The starting design was a 114-residue nanobody that sat against a largely helical surface of a bacterial DUF3307 domain-containing protein.

Target sequence: MHWIYAHFIGDYIIQNDWMANNKKSSPWPAMVHALVYLIPFLFCPLTWWQILFIGLQHYIQDRSSFVHQFLLLKGSAKFASAPYAPWSLILTDNIFHILWIALVASSTGY

Starting nanobody: QVQLQESGGGLVQAGGSLRLSCAASGSIDDHALYGWYRQAPGKQREFVAISADLLTYLAGSVKGRFTISRDNAKNTVYLQMNSLEPEDTAVYYCNVIQNYQEYWGQGTQVTVSA

Predicted complex (target, then binder):
Amino acid sequence: MHWIYAHFIGDYIIQNDWMANNKKSSPWPAMVHALVYLIPFLFCPLTWWQILFIGLQHYIQDRSSFVHQFLLLKGSAKFASAPYAPWSLILTDNIFHILWIALVASSTGY
Amino acid sequence: QVQLQESGGGLVQAGGSLRLSCAASGSIDDHALYGWYRQAPGKQREFVAISADLLTYLAGSVKGRFTISRDNAKNTVYLQMNSLEPEDTAVYYCNVIQNYQEYWGQGTQVTVSA
């Protein structure tokens, strides 16, 4: 299975409202989400440390305000504000997850 | 669930100052994104300021005159408005985004007389 499918399965098919709505507010929903997010990646030709780095980054980003801060720092405050928010934030969040997985997966020629 | 209450609006002469407050009730994390918006009669709601953690951003039309600050212990964000102009007359709205969910206050009227 290509890792792009694993990402969308983990973030959109497996994730529920409890995970999505509480992961920035509490470490427990974020940890549960990161762990179940990794399940589809077990069907990808990835090493255990690649899967570990994918899961760790996903948890750290989901717990942080990185996406908000990135958009403000690069001068995209209007894009980070209504009416584009919260969809602009969700889109940017997904792009960073995908870029990280692409970088990690490239380390073995995937 | 989050409920927002704005206060501190009123009538002021041009060149004067006002301080708006927005108190949030409910569970708010320290990473919530606070914003101020305004809507003048017959115009679209426009962006005024955003506070995200230690970062703040102000619209060009108010930069240098307005300051946004927050008190996480009280779940309150402030908009200090100095050197007010009649063009600043609007209903000012508070906004919070937390866990990619958006919450709005009811607004407070600011009127700046010439």
């Amino acid at each position: 299975m290509h890792w792009i499918y694993a990402h969308f399965i983990g973030d959109y098919i497996i994730q529920n409202d409890w995970m999505a709505n509480n992961k920035k507010s509490s470490p427990w929903p974020a940890m549960v989400h990161a762990l179940v997010y990794l399940i589809p990646f077990l069907f990808c030709p990835l090493t255990w440390w690649q899967i570990l780095f994918i899961g760790l980054q996903h948890y750290i980003q989901d717990r942080s305000s990185f996406v908000h801060q990135f958009l403000l720092l690069k001068g995209s405050a209007k894009f980070a504000s209504a009416p584009y928010a919260p969809w602009s934030l969700i889109l940017t969040d997904n792009i960073f997850h995908i870029l990280w997985i692409a970088l990690v997966a490239s380390s073995t020629g995937y | 669930q989050v409920q927002l209450q704005e206060s501190g609006g009123g009538l002021v002469q041009a060149g004067g100052s006002l301080r708006l407050s927005c108190a949030a009730s409910g569970s708010i994390d320290d990473h919530a994104l606070y914003g101020w918006y305004r809507q003048a009669p017959g115009k679209q709601r426009e962006f005024v300021a955003i506070s995200a953690d230690l970062l703040t951003y102000l619209a060009g039309s108010v930069k240098g005159r307005f300051t946004i600050s927050r008190d996480n212990a009280k779940n309150t964000v402030y908009l200090q408005m100095n050197s007010l102009e009649p063009e600043d007359t609007a209903v000012y709205y508070c906004n919070v985004i937390q866990n990619y969910q958006e919450y709005w206050g009811q607004g407070t009227q600011v009127t700046v007389s010439a």

Residues are numbered sequentially along each chain, not by an antibody scheme, and all edits were in the binder. Every structure and binding outcome described here was computed rather than measured.

The binder's CDR3 lay against target Asn21, Lys24 and Ser25 and the helix bearing Leu89, Ile90 and Asp93. CDR1 reached target Ser25 and Ser65, while CDR2 followed the helix from Ser65 to Leu73. The binder's framework aromatics Tyr37, Phe47 and Trp104 covered the target loop at Ser81 and Ala82.

The first candidate combined I50V and Y100L. Ile50 in CDR2 had rested on target Leu72 and Ser81, while Tyr100 in CDR3 had lain against target Lys24, Leu89 and Ile90 and hydrogen-bonded to Asp93. The predicted verdict was much worse binding. The binder could not be placed reliably, so the loss of buried surface and of the tyrosine hydroxyl was only a possible cause.

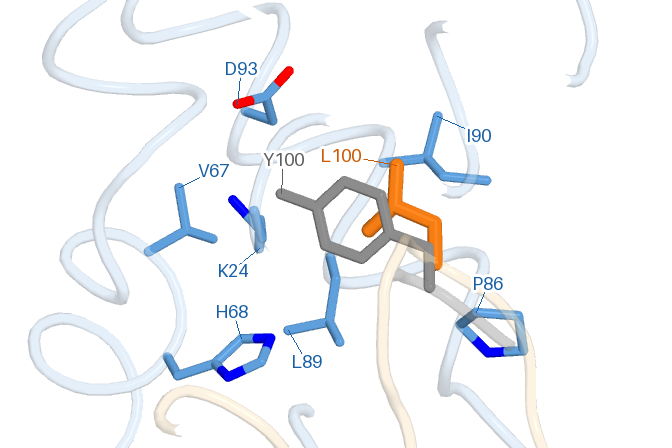
Y100L is shown near target Lys24, Leu89, Ile90 and Asp93, with the old side chain gray, the new one orange and target residues blue. Dashes in these pictures mark polar contacts in a single prediction; the description keeps to bonds found in a majority of the models.

Next came D29Y and N99K. Asp29 in CDR1 and Asn99 in CDR3 had both hydrogen-bonded to target Ser25, and Asn99 also to the backbone of Asn21 and Lys24. Modelled target engagement was reduced relative to the running best. No dependable pose emerged, though a long, charged lysine may have fitted poorly so near the target backbone.

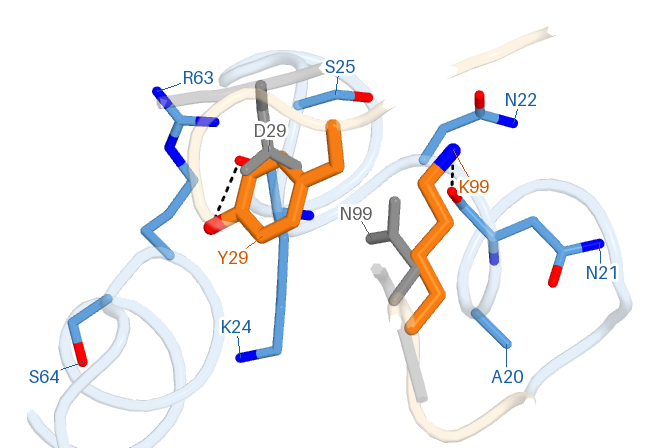
N99K and D29Y are shown with target Asn21, Lys24 and Ser25.

I50T, N99G and Y100N together shortened the side chains facing target Leu72, Asn21 and Asp93, respectively. For this variant, predicted affinity held about steady, and the starting design remained the running best. Thr50 met target His68 and Leu72, Gly99 grazed Ala20 and Asn21, and Asn100 kept only Ile90. Binder Asp29, His31 and Gln101 also lost contacts. The thinner interface did not explain the unchanged outcome.

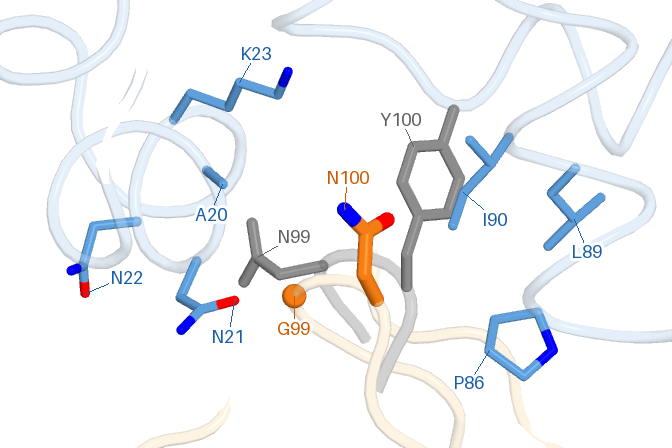
Y100N and N99G are shown with target Ala20, Asn21 and Ile90.

The following candidate carried H31N and Y57Q. His31 in CDR1 had leaned on target Ser65, and Tyr57 in CDR2 on target Ala77. Computed binding strength was far higher, and this became the running best. Asn31 kept the Ser65 contact, hydrogen-bonded to the backbone of target Lys24 and Arg63, and bonded through its own backbone to target His68. Gln57 still touched Ala77, now joined by binder Phe47, while binder Leu54 and Leu55 gained contacts with target Gln69. The compact amide at position 31 plausibly tied separate target segments together, although neither edit was tested alone.

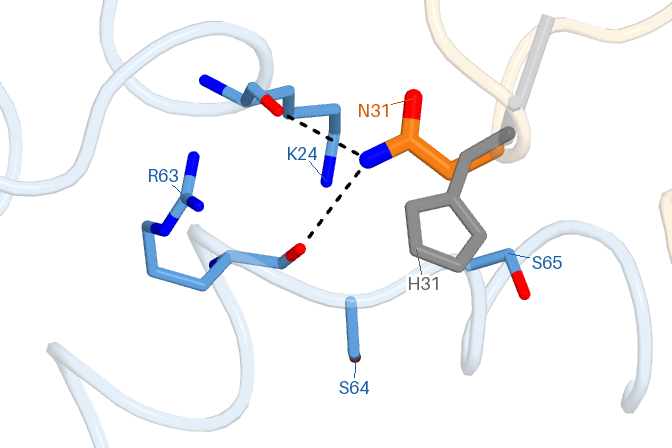
H31N is shown with target Lys24, Arg63, Ser64 and Ser65.

L33F and I50V were made on this new background, where Leu33 in CDR1 touched target His68 and Ile50 touched target Leu72, Ala80 and Ser81. The pair was predicted to make a much looser binder. Phe33 spread onto Leu72 and Ala80, Val50 scarcely reached the target, and binder Asn31 and Asp53 lost hydrogen bonds. Shifting bulk between these positions may have displaced the nearby polar groups.

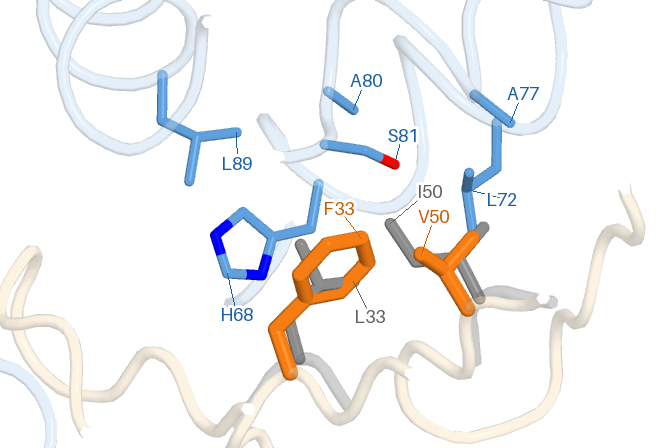
I50V and L33F are shown with target His68, Leu72, Ala80 and Ser81.

Another candidate paired D29V with A52Q. Asp29 had hydrogen-bonded to target Ser25, and Ala52 in CDR2 had just brushed target His68, Gln69 and Leu72. Placed in the running best, the edits shifted modelled binding very unfavorably. There was no trustworthy pose to inspect, but glutamine may have been too large for the space beside the helix.

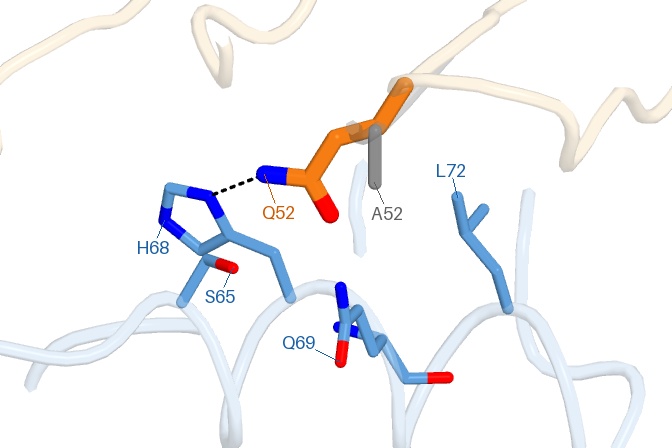
A52Q is shown with target Ser65, His68, Gln69 and Leu72.

L33N and N99Y replaced the leucine on target His68 and the asparagine bonded to target Ser25 and the backbone of Asn21, Lys23 and Lys24. The computed verdict was that binding worsened greatly. The binder's placement was uncertain. As with lysine earlier, a larger residue at position 99 may have crowded the target, and the polar Asn33 may have given up useful packing.

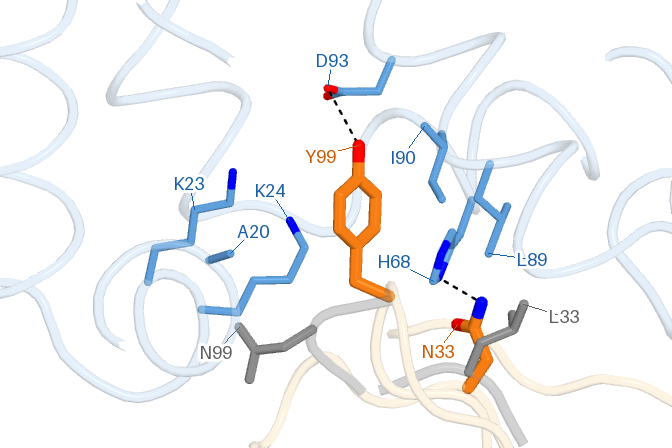
N99Y and L33N are shown with target Lys23, Lys24 and His68.

A32V and L33V altered CDR1 neighbors that both faced target His68, Ala32 only lightly. Predicted engagement fell far below that of the running best. Val33 still met His68, but Val32 made no lasting contact. Binder Asn31 lost its bond to His68, Asp53 its bond to target Gln69, and Ile50 its contact with target Ser81. Adjacent beta-branched residues may have reshaped the loop.

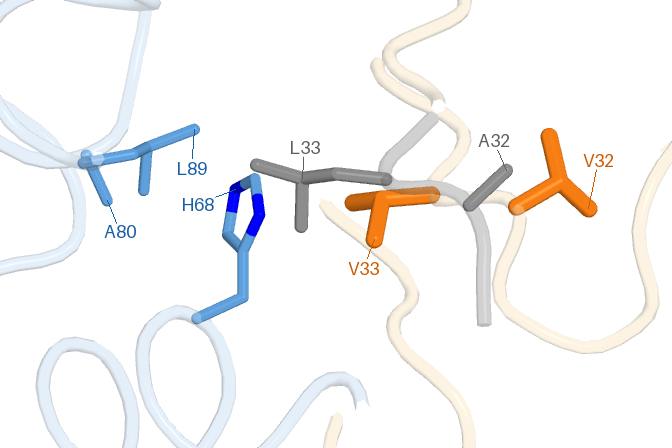
L33V and A32V are shown with target His68, Ala80 and Leu89.

In CDR3, I97N and E102Q changed residues that both rested on target Pro86, with Ile97 also touching Leu89. For this variant, predicted affinity improved, and both edits were carried forward. Asn97 retained Leu89, while Gln102 lay against target Ala85 and Pro86 and hydrogen-bonded to the Ala85 backbone. Binder Asn31 gained packing against target Lys24, and Leu33 against Leu89, though Ile50 left Leu72. Unlike glutamate, glutamine can donate a hydrogen bond to a backbone carbonyl, which may have contributed to the joint gain.

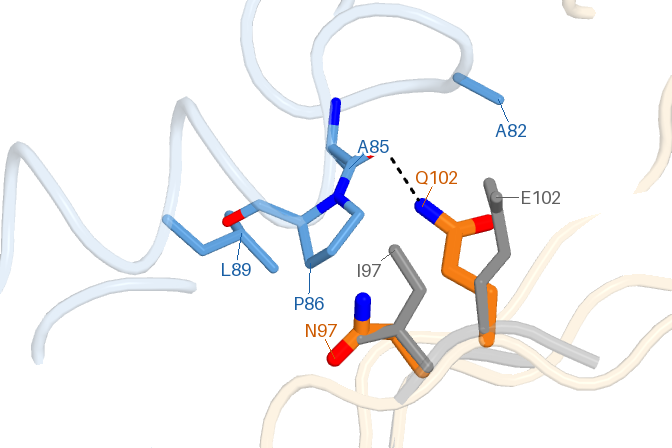
E102Q and I97N are shown with target Ala85, Pro86 and Leu89.

D29H and L58D followed. Asp29 had bonded to target Ser25, whereas Leu58 in CDR2 had no regular partner. Computed binding strength was lower than for the running best. His29 preserved the Ser25 bond and Asp58 stayed clear of the target, but binder Asp53 lost its bonds to target Ser65 and Gln69. The added charge may have disturbed CDR2 indirectly.

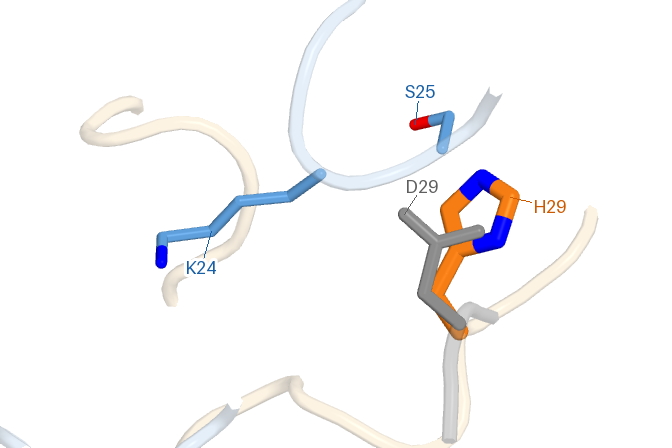
D29H is shown with target Lys24 and Ser25.

The next candidate joined D29Q, again opposite target Ser25, to Y100N, which removed the ring spanning target Lys24, Leu89, Ile90 and Asp93. The result was expected to bind far more loosely. Gln29 touched Ser25 without a hydrogen bond, Asn100 reached only Ile90, and binder Asp53 lost its bond to target Ser65. These losses may have mattered, but Y100N had been tolerated alongside I50T and N99G, so any cost apparently depended on context.

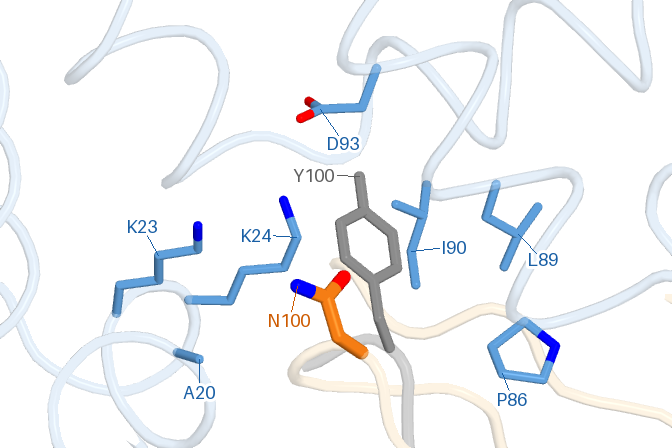
Y100N is shown with target Lys24, Leu89, Ile90 and Asp93.

D29H was then combined with Y34W and D53E. Asp29 had bonded to target Ser25 and Asp53 in CDR2 to target Ser65 and Gln69, while Tyr34 in CDR1 had no consistent contact. The edits shifted predicted binding favorably, giving a new running best. His29 rested on Ser25, Trp34 remained off the interface, and Glu53 both bonded to and packed against Ser65. Binder Ile50 traded target Ala80 for Leu72, and Tyr100 lost its bond to target Asp93. Glutamate's longer reach may have suited Ser65, though the edits' contributions could not be separated.

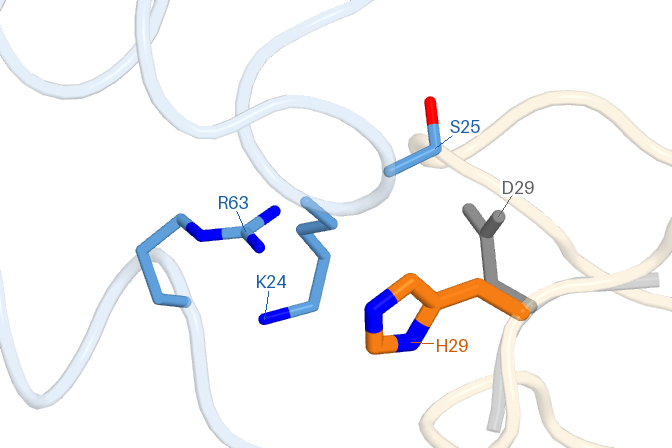
D29H is shown with target Lys24, Ser25 and Arg63.

L33H, I50H and L54S put polar groups where Leu33 had covered target His68 and Leu89, Ile50 target Leu72, Ala77 and Ser81, and Leu54 target Gln69. The modelled verdict was far weaker binding. No convincing pose was found, perhaps because too much nonpolar surface had been removed at once.

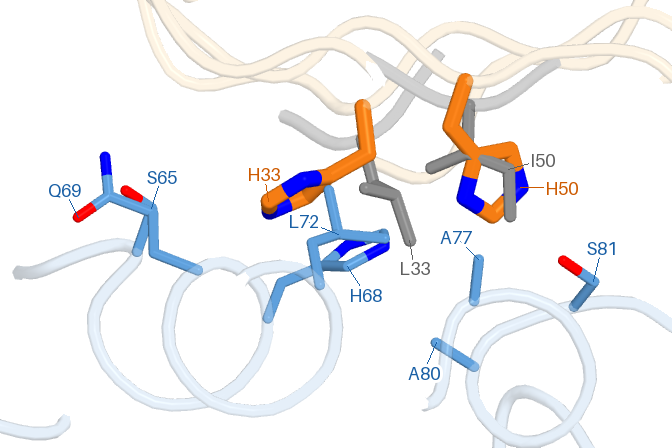
I50H and L33H are shown with target His68, Leu72, Ala77 and Ser81.

E53D, Q57Y and N97I restored starting residues. Glu53 had held target Ser65, Gln57 had touched target Gly75 and Ala77, and Asn97 by now only skimmed target Ala85 and Pro86. Computed engagement was sharply reduced. Asp53 hardly reached Ser65 or Gln69, Tyr57 met only Ala77, and Ile97 settled on target Leu89, while binder Leu33, Phe47 and Ala52 lost contacts. At least one of the replaced residues probably helped seat the surrounding interface.

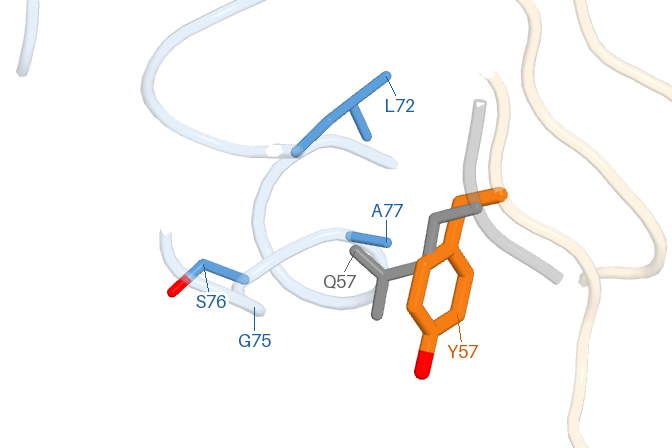
Q57Y is shown with target Leu72, Gly75, Ser76 and Ala77.

H29F and E53D changed the residues facing target Ser25 and Ser65. For this variant, predicted affinity declined steeply. Phe29 still touched Ser25, and Asp53 bonded to Ser65 without packing against it, while binder Asn99 lost its bond to the backbone of target Lys23. The result fitted a preference for glutamate, but such modest contact changes did not explain its size.

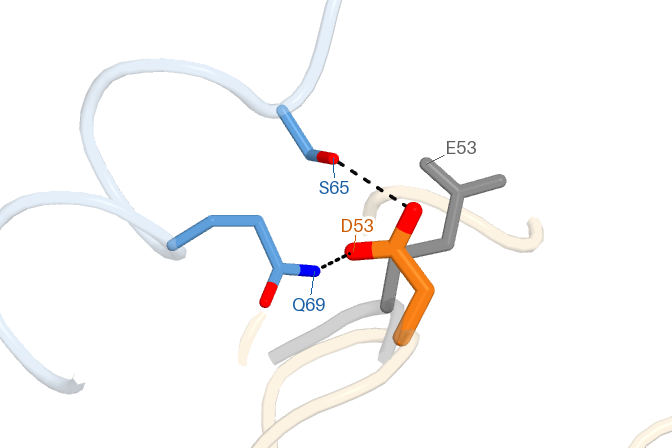
E53D is shown with target Ser65 and Gln69.

I50L and Y100G altered the isoleucine on target Leu72, Ala77 and Ser81 and the tyrosine on target Lys24, Leu89 and Ile90. Modelled binding strength was lower than for the running best. Leu50 kept its partners and added target Ala80, whereas Gly100 merely grazed target Pro86. Losing the ring seemed the likelier cause, although neither edit was isolated.

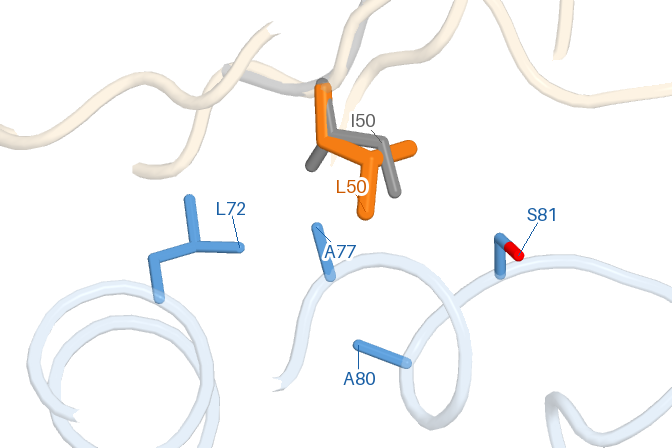
I50L is shown with target Leu72, Ala77, Ala80 and Ser81.

The best design overall carried D29H, H31N, Y34W, D53E, Y57Q, I97N and E102Q. It was predicted to bind far better than the start, with a confidently modelled interface.

Final nanobody: QVQLQESGGGLVQAGGSLRLSCAASGSIHDNALWGWYRQAPGKQREFVAISAELLTQLAGSVKGRFTISRDNAKNTVYLQMNSLEPEDTAVYYCNVNQNYQQYWGQGTQVTVSA

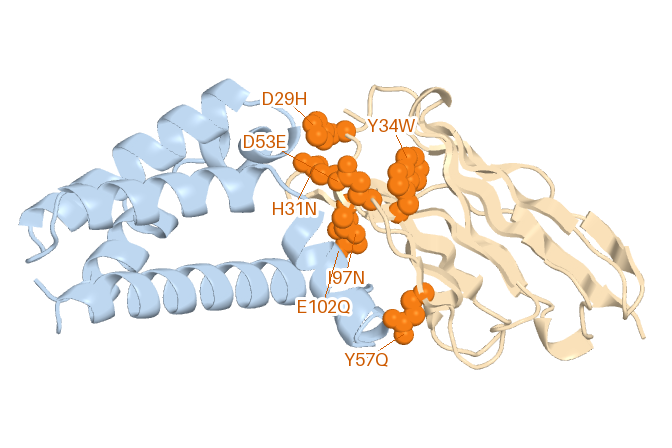
The final complex is shown with the target pale blue, the binder pale orange and the side chains that differ from the start as orange spheres.

Against this target, the predictions favored binder amides that could reach exposed backbone: Asn31 at target Lys24 and Arg63, Asn99 along target Asn21 to Ser25, and Gln102 at target Ala85. They also favored designs with glutamate rather than aspartate at binder position 53, opposite target Ser65, and with Gln57 and Asn97. Among these polar contacts, the binder's aliphatic Leu33, Ile50, Leu54 and Leu55, with the small Ala52, covered the target helix from His68 to Leu73. Binder Tyr100 lay across target Lys24, Leu89 and Ile90, and the unedited framework aromatics covered target Ser81 and Ala82.

The predictions went against candidates that enlarged binder positions 32, 52 or 99, replaced Leu33, or put a charge at position 58, and usually against those that replaced Ile50 or shrank Tyr100. Because edits always came in groups, these preferences were inferences about each position. The favored designs added well-placed hydrogen bonds while keeping the nonpolar side chains along the central helix.